User: The target is an acylphosphatase from Planctomycetota.

Target sequence: MFAVQVRYYGRVQGVGFRATARDTARGFKLGGWVRNEPDGTVLLHAQGPESEVEAFLADLHERMSRFITREERTSVAASDKFSSRFEILR

Starting nanobody, numbered sequentially along the chain: QVQLVESGGGLVQPGGSLRLSCAASGFLSSDYRMGWYRQAPGKQRELVARFLSEGRTYYADSVKGRFTISGDNAKNTVYLQMNSLKPEDTAVYYCNAFPGDYDPGLDDDDYWGQGTQVTVSS

Advisor: All structures and binding changes here are computed predictions, not measurements.

User: Does G55D carry any binding penalty?

Advisor: Yes, a predicted penalty. Binder G55, in CDR2, has no steady target contact, and with aspartate the complex cannot be placed confidently. No particular contact explains this. The starting design remains the parent.

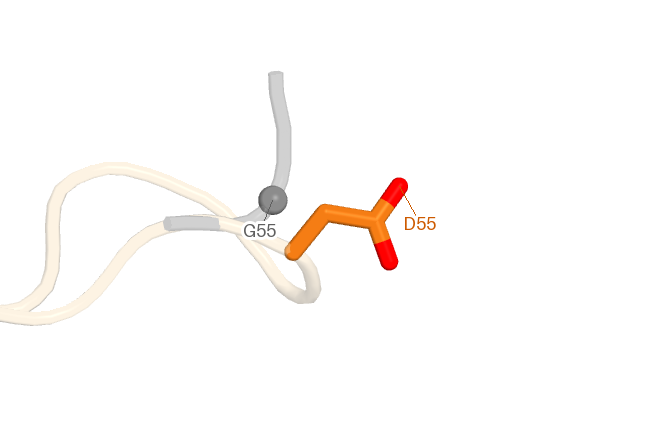
Close-up of G55D, with no target residue near enough to draw; close-ups show old side chains in gray, new ones in orange and target residues in blue. Each close-up shows one of several predicted models, with close polar atoms joined by dashes; the text counts only contacts that most of the models share.

User: Does L52S/R56G/F98I weaken binding?

Advisor: Yes, predicted binding is far weaker, with no dependable pose. In the parent's CDR2, L52 rests on target F28 and R56 forms a salt bridge with target D59. In CDR3, F98 covers target G27, F28 and K29. All three side chains shrink, probably stripping away packing and charge pairing, but their effects cannot be separated.

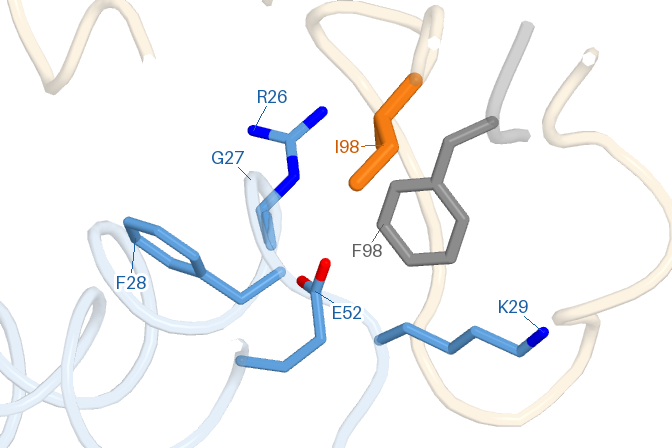
Close-up of F98I with target R26, G27, F28, K29 and E52.

User: Is F98T an improvement on the parent?

Advisor: No, it is predicted to be a large step backward, and the binding pose becomes uncertain. A small, polar threonine probably cannot replace the broad ring lying across target G27, F28 and K29.

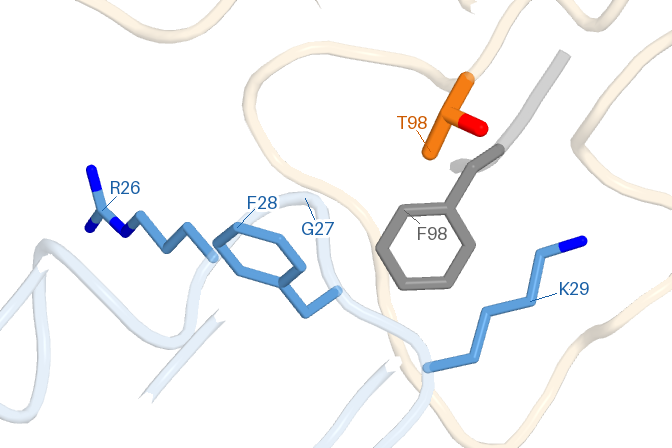
Close-up of F98T with target R26, G27, F28 and K29.

User: How do you rate R50T/Y58R/D110I?

Advisor: Very harmful, the predictions suggest, and no reliable pose emerges. In CDR2, R50 hydrogen-bonds to the target's G27 backbone and pairs with its E52, while Y58 leans on target A55. In CDR3, D110 pairs with target K29. Removing those binder charges plausibly hurts, though no single edit can be blamed.

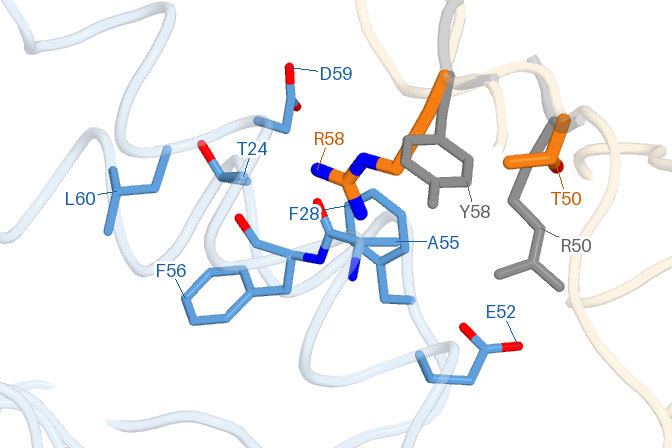
Close-up of R50T/Y58R, laid onto the parent's pose, with target T24, F28, E52, A55, F56, D59 and L60.

User: Is T57S deleterious to binding?

Advisor: No, it is predicted to help, and this variant becomes the parent. Neither threonine nor serine at this CDR2 position touches the target consistently, so the contacts leave the gain unexplained.

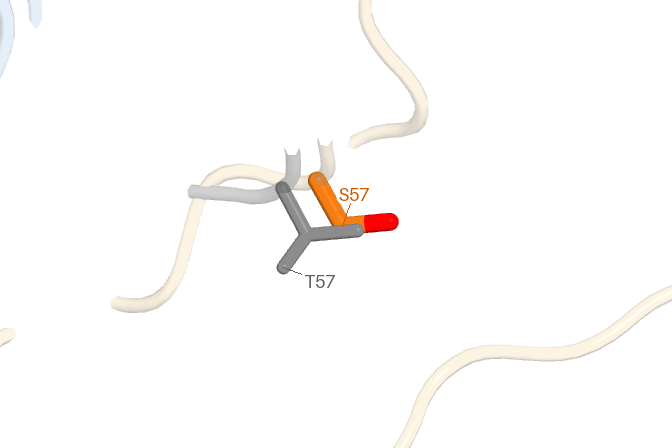
Close-up of T57S, with no target residue near enough to draw.

User: How does P104L/L106G/D110E compare with the parent?

Advisor: Its predicted affinity falls short, so the parent stays. Among these CDR3 edits, L104 only grazes target S84, position 106 still makes no steady contact, and E110 keeps aspartate's packing and salt bridge with target K29. None of that accounts for the decline.

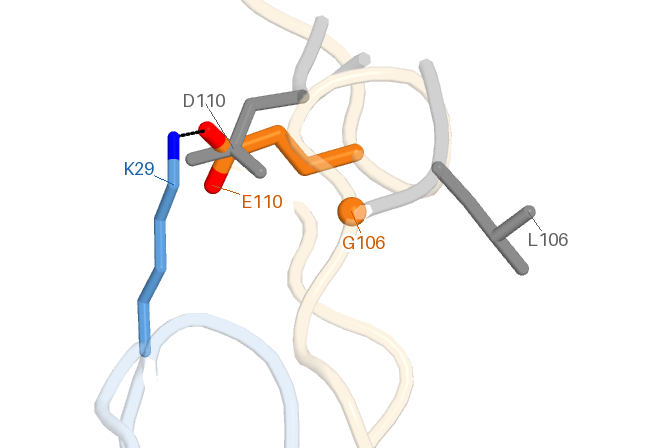
Close-up of D110E and L106G with target K29.

User: Is there a binding penalty from G55D/P104L/G105S?

Advisor: None; it brings a predicted bonus and becomes the parent. None of the old residues holds a steady contact. Now binder L104 nestles against target M1, L30, G31, Q47, G48 and S84, and its backbone hydrogen-bonds to that of S84. Binder S105 brushes the same serine, while D55 stays out of contact. Framework Y37 also gains packing on target K29.

Burying the leucine is a plausible cause, but this trial does not isolate it. G55D and P104L each appeared in a less favorable variant earlier, so context seems to matter.

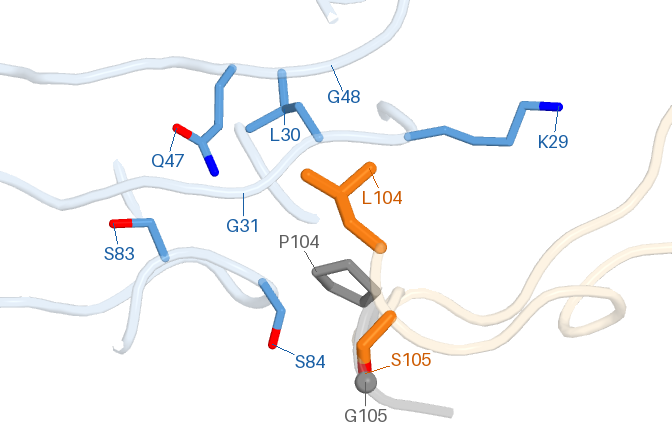
Close-up of P104L and G105S with target K29, L30, G31, Q47, G48, S83 and S84.

User: Does L106G alone make this a weaker binder?

Advisor: No, predicted binding is about the same, and the parent stays. Neither residue engages the target steadily, which suggests this CDR3 side chain contributes little.

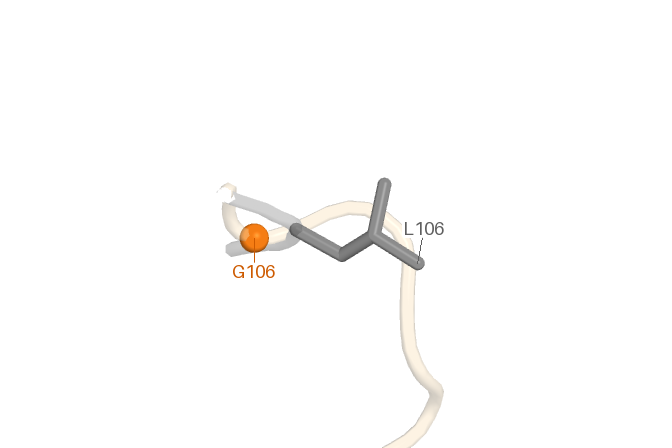
Close-up of L106G, with no target residue near enough to draw.

User: Does D110E alone improve on the parent?

Advisor: No, they are predicted to be roughly equal, so the edit is not kept. Both acids form the salt bridge with target K29, whose flexible side chain can presumably accommodate either length.

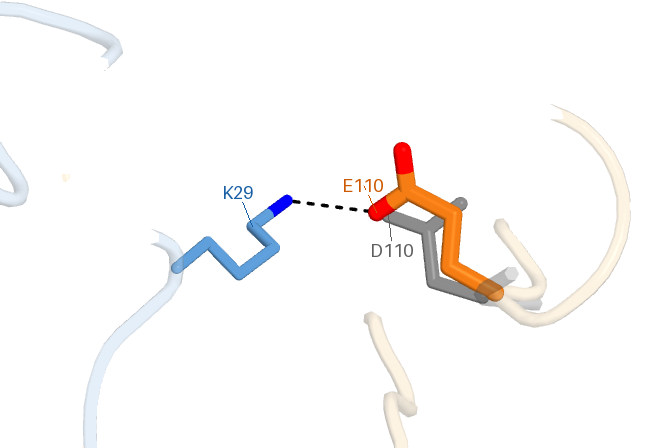
Close-up of D110E with target K29.

User: What is your rating of S53T?

Advisor: Beneficial, by prediction, and it joins the parent. This CDR2 position has no steady target contact before or after. Elsewhere, binder R50 no longer sits near the like charge of target K29, and binder L104 loses touch with target M1. Reduced repulsion might help, but the link is indirect.

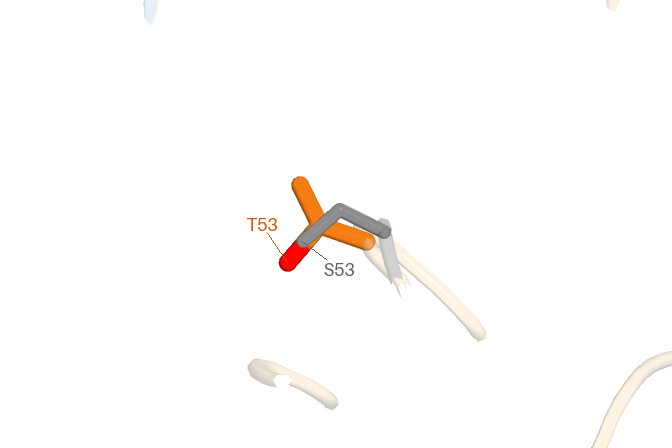
Close-up of S53T, with no target residue near enough to draw.

User: Is D101Q detrimental?

Advisor: Yes, it is predicted to be. In the parent's CDR3, D101 holds target R85 through a salt bridge and a backbone hydrogen bond. Neutral glutamine keeps neither, so the negative charge probably matters. The binder also loses R33's packing on target G27, along with Y37's packing and N96's hydrogen bond at target K29.

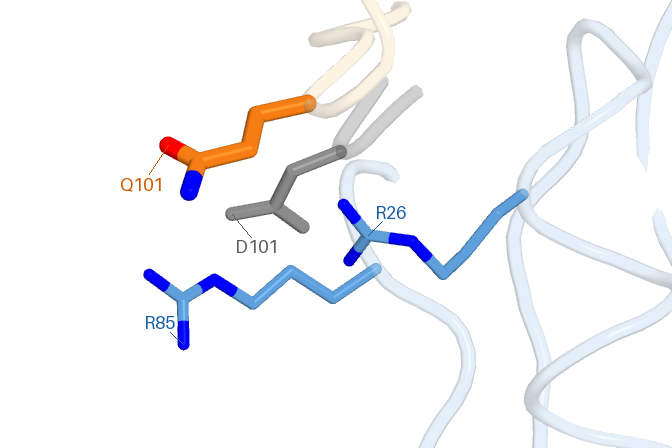
Close-up of D101Q with target R26 and R85.

User: Where does L104A stand against the parent?

Advisor: Far below it in predicted affinity. Leucine packs against target L30, Q47, G48 and S84, whereas alanine merely skims S84 and loses the backbone hydrogen bond. Binder R33 and Y37 lose packing too. This single edit supports the idea that leucine's nonpolar bulk anchors CDR3.

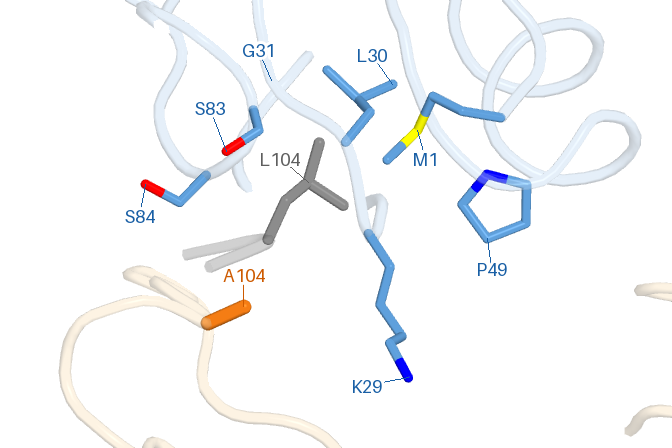
Close-up of L104A with target M1, K29, L30, G31, P49, S83 and S84.

User: Any binding penalty from F98W?

Advisor: Yes, a large predicted one. Tryptophan still covers target G27, F28 and K29, and binder D103 gains packing on target S84. However, binder Y37 loses its packing on target K29 and E52, and binder D101 loses its backbone hydrogen bond to target R85. The larger ring may push neighboring contacts out of place.

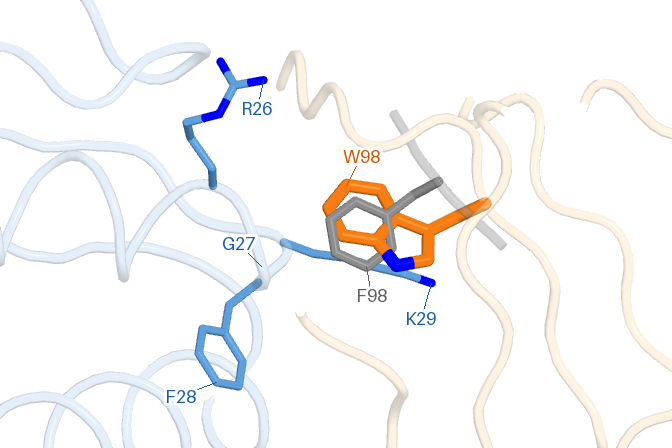
Close-up of F98W with target R26, G27, F28 and K29.

User: Does R33F weaken binding?

Advisor: No, predicted binding is essentially unchanged, and the parent stays. In CDR1, R33 touches target G27 but lies near the positive target R26. Phenylalanine removes that repulsion and packs on both. Binder R50 meanwhile returns close to target K29, possibly offsetting the benefit.

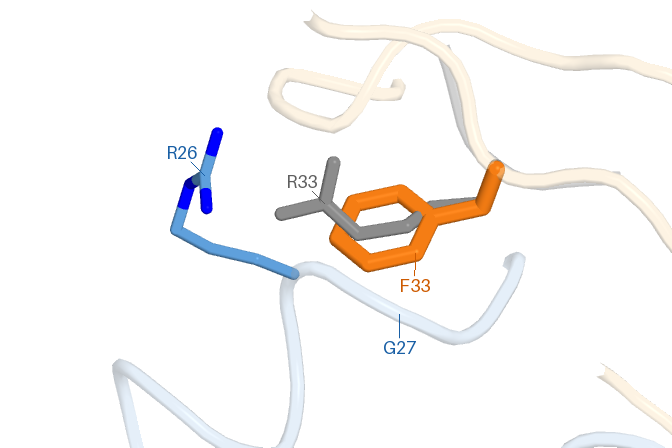
Close-up of R33F with target R26 and G27.

User: Is F98Y a step up from the parent?

Advisor: No, it is a large predicted step down. Tyrosine keeps phenylalanine's packing and adds a hydrogen bond to the target's F28 backbone. Yet binder Y37 again loses packing on target K29 and E52, and binder N96 loses its hydrogen bond to that lysine. With threonine and tryptophan also faring badly, the site seems to need phenylalanine's particular size and shape.

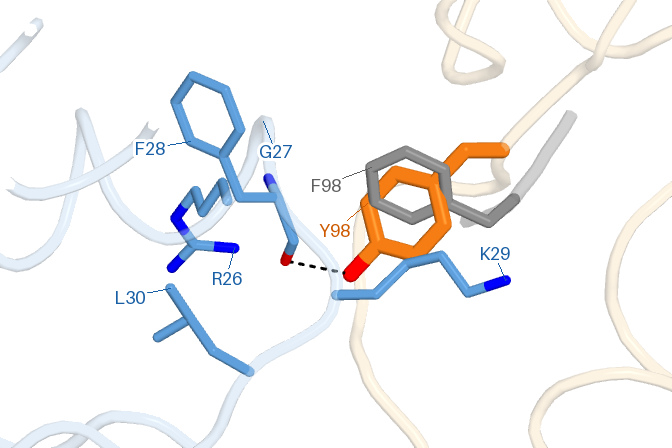
Close-up of F98Y with target R26, G27, F28, K29 and L30.

User: How would you rate D101Y?

Advisor: Harmful, according to the prediction. Like glutamine, tyrosine gives up the salt bridge and hydrogen bond to target R85, and binder Y37 and N96 lose contacts. Binder Y102 gains packing on target L30 and P49, apparently too little to compensate. Both neutral replacements point to a preference for an acid here.

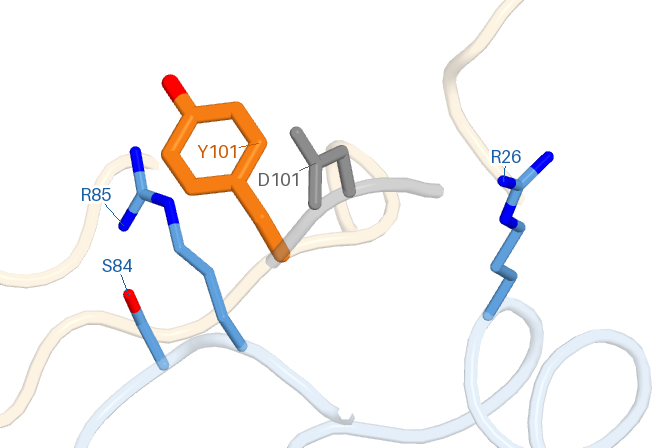
Close-up of D101Y with target R26, S84 and R85.

User: Is L52V damaging to binding?

Advisor: Yes, severely so in the prediction. The parent's leucine reaches target G27 and F28, while the shorter valine reaches only F28. In the binder framework, Y37 loses packing and L47 loses its backbone hydrogen bond to target S51. Leucine's reach may help seat this whole face.

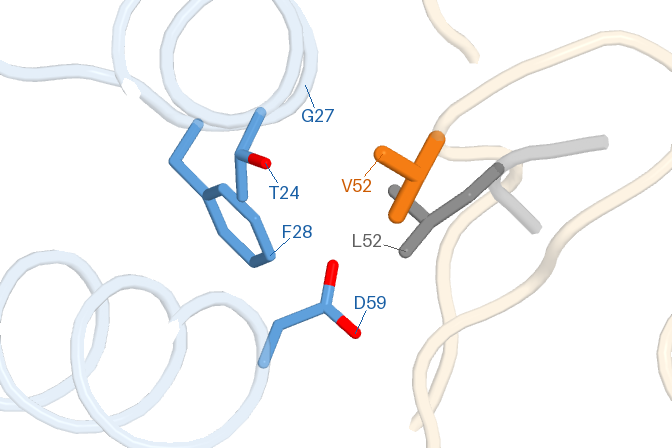
Close-up of L52V with target T24, G27, F28 and D59.

User: How does L52F/G100D/S105M measure up to the parent?

Advisor: Its predicted affinity is far lower, and its pose is unresolved. In the parent, L52 lies against target G27 and F28, while G100 and S105 in CDR3 lightly touch target R26 and S84, respectively. Every replacement is bulkier, so crowding is possible, but the cause cannot be pinned on any one edit.

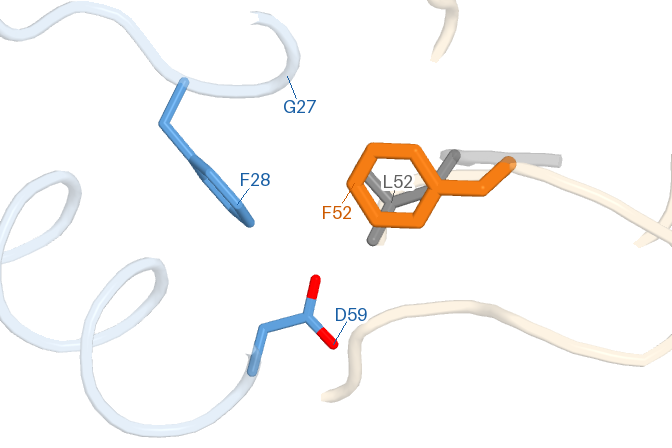
Close-up of L52F with target G27, F28 and D59.

User: Which design is best overall?

Advisor: The parent carrying S53T/G55D/T57S/P104L/G105S. It is predicted to bind far better than the starting design, with a confidently modelled interface.

Its sequence: QVQLVESGGGLVQPGGSLRLSCAASGFLSSDYRMGWYRQAPGKQRELVARFLTEDRSYYADSVKGRFTISGDNAKNTVYLQMNSLKPEDTAVYYCNAFPGDYDLSLDDDDYWGQGTQVTVSS

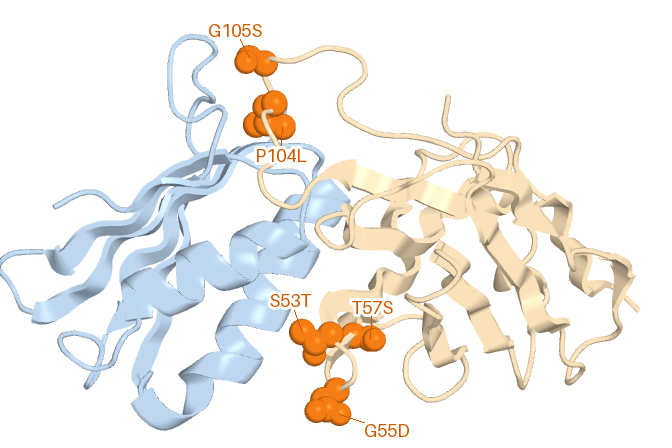
The final complex, with the target pale blue, the binder pale orange and side chains that differ from the start as orange spheres.

User: What does this target want from a binder?

Advisor: The predictions favor closely fitted nonpolar side chains at two patches. Target G27, F28 and K29 take phenylalanine at binder position 98, with leucine at 52 alongside. Target L30, Q47, G48 and S84 take leucine at 104, supported by a backbone hydrogen bond.

Around these, they favor complementary charges. Binder D101 and D103 pair with target R85, and either aspartate or glutamate at 110 pairs with target K29. Binder D31, R50 and R56 pair with target R26, E52 and D59, respectively, though those pairs are not tested individually. Binder Y37, L47, Y58 and N96 add packing or hydrogen bonds, and Y37's packing on target K29 often vanishes in less favorable variants.

Binder positions 33 and 106 tolerate the replacements tried, and threonine at 53 and serine at 57 are favored without touching the target steadily. The predictions argue against shortening either leucine at 52 or 104, neutralizing D101, or replacing F98, even with an aromatic that adds a hydrogen bond.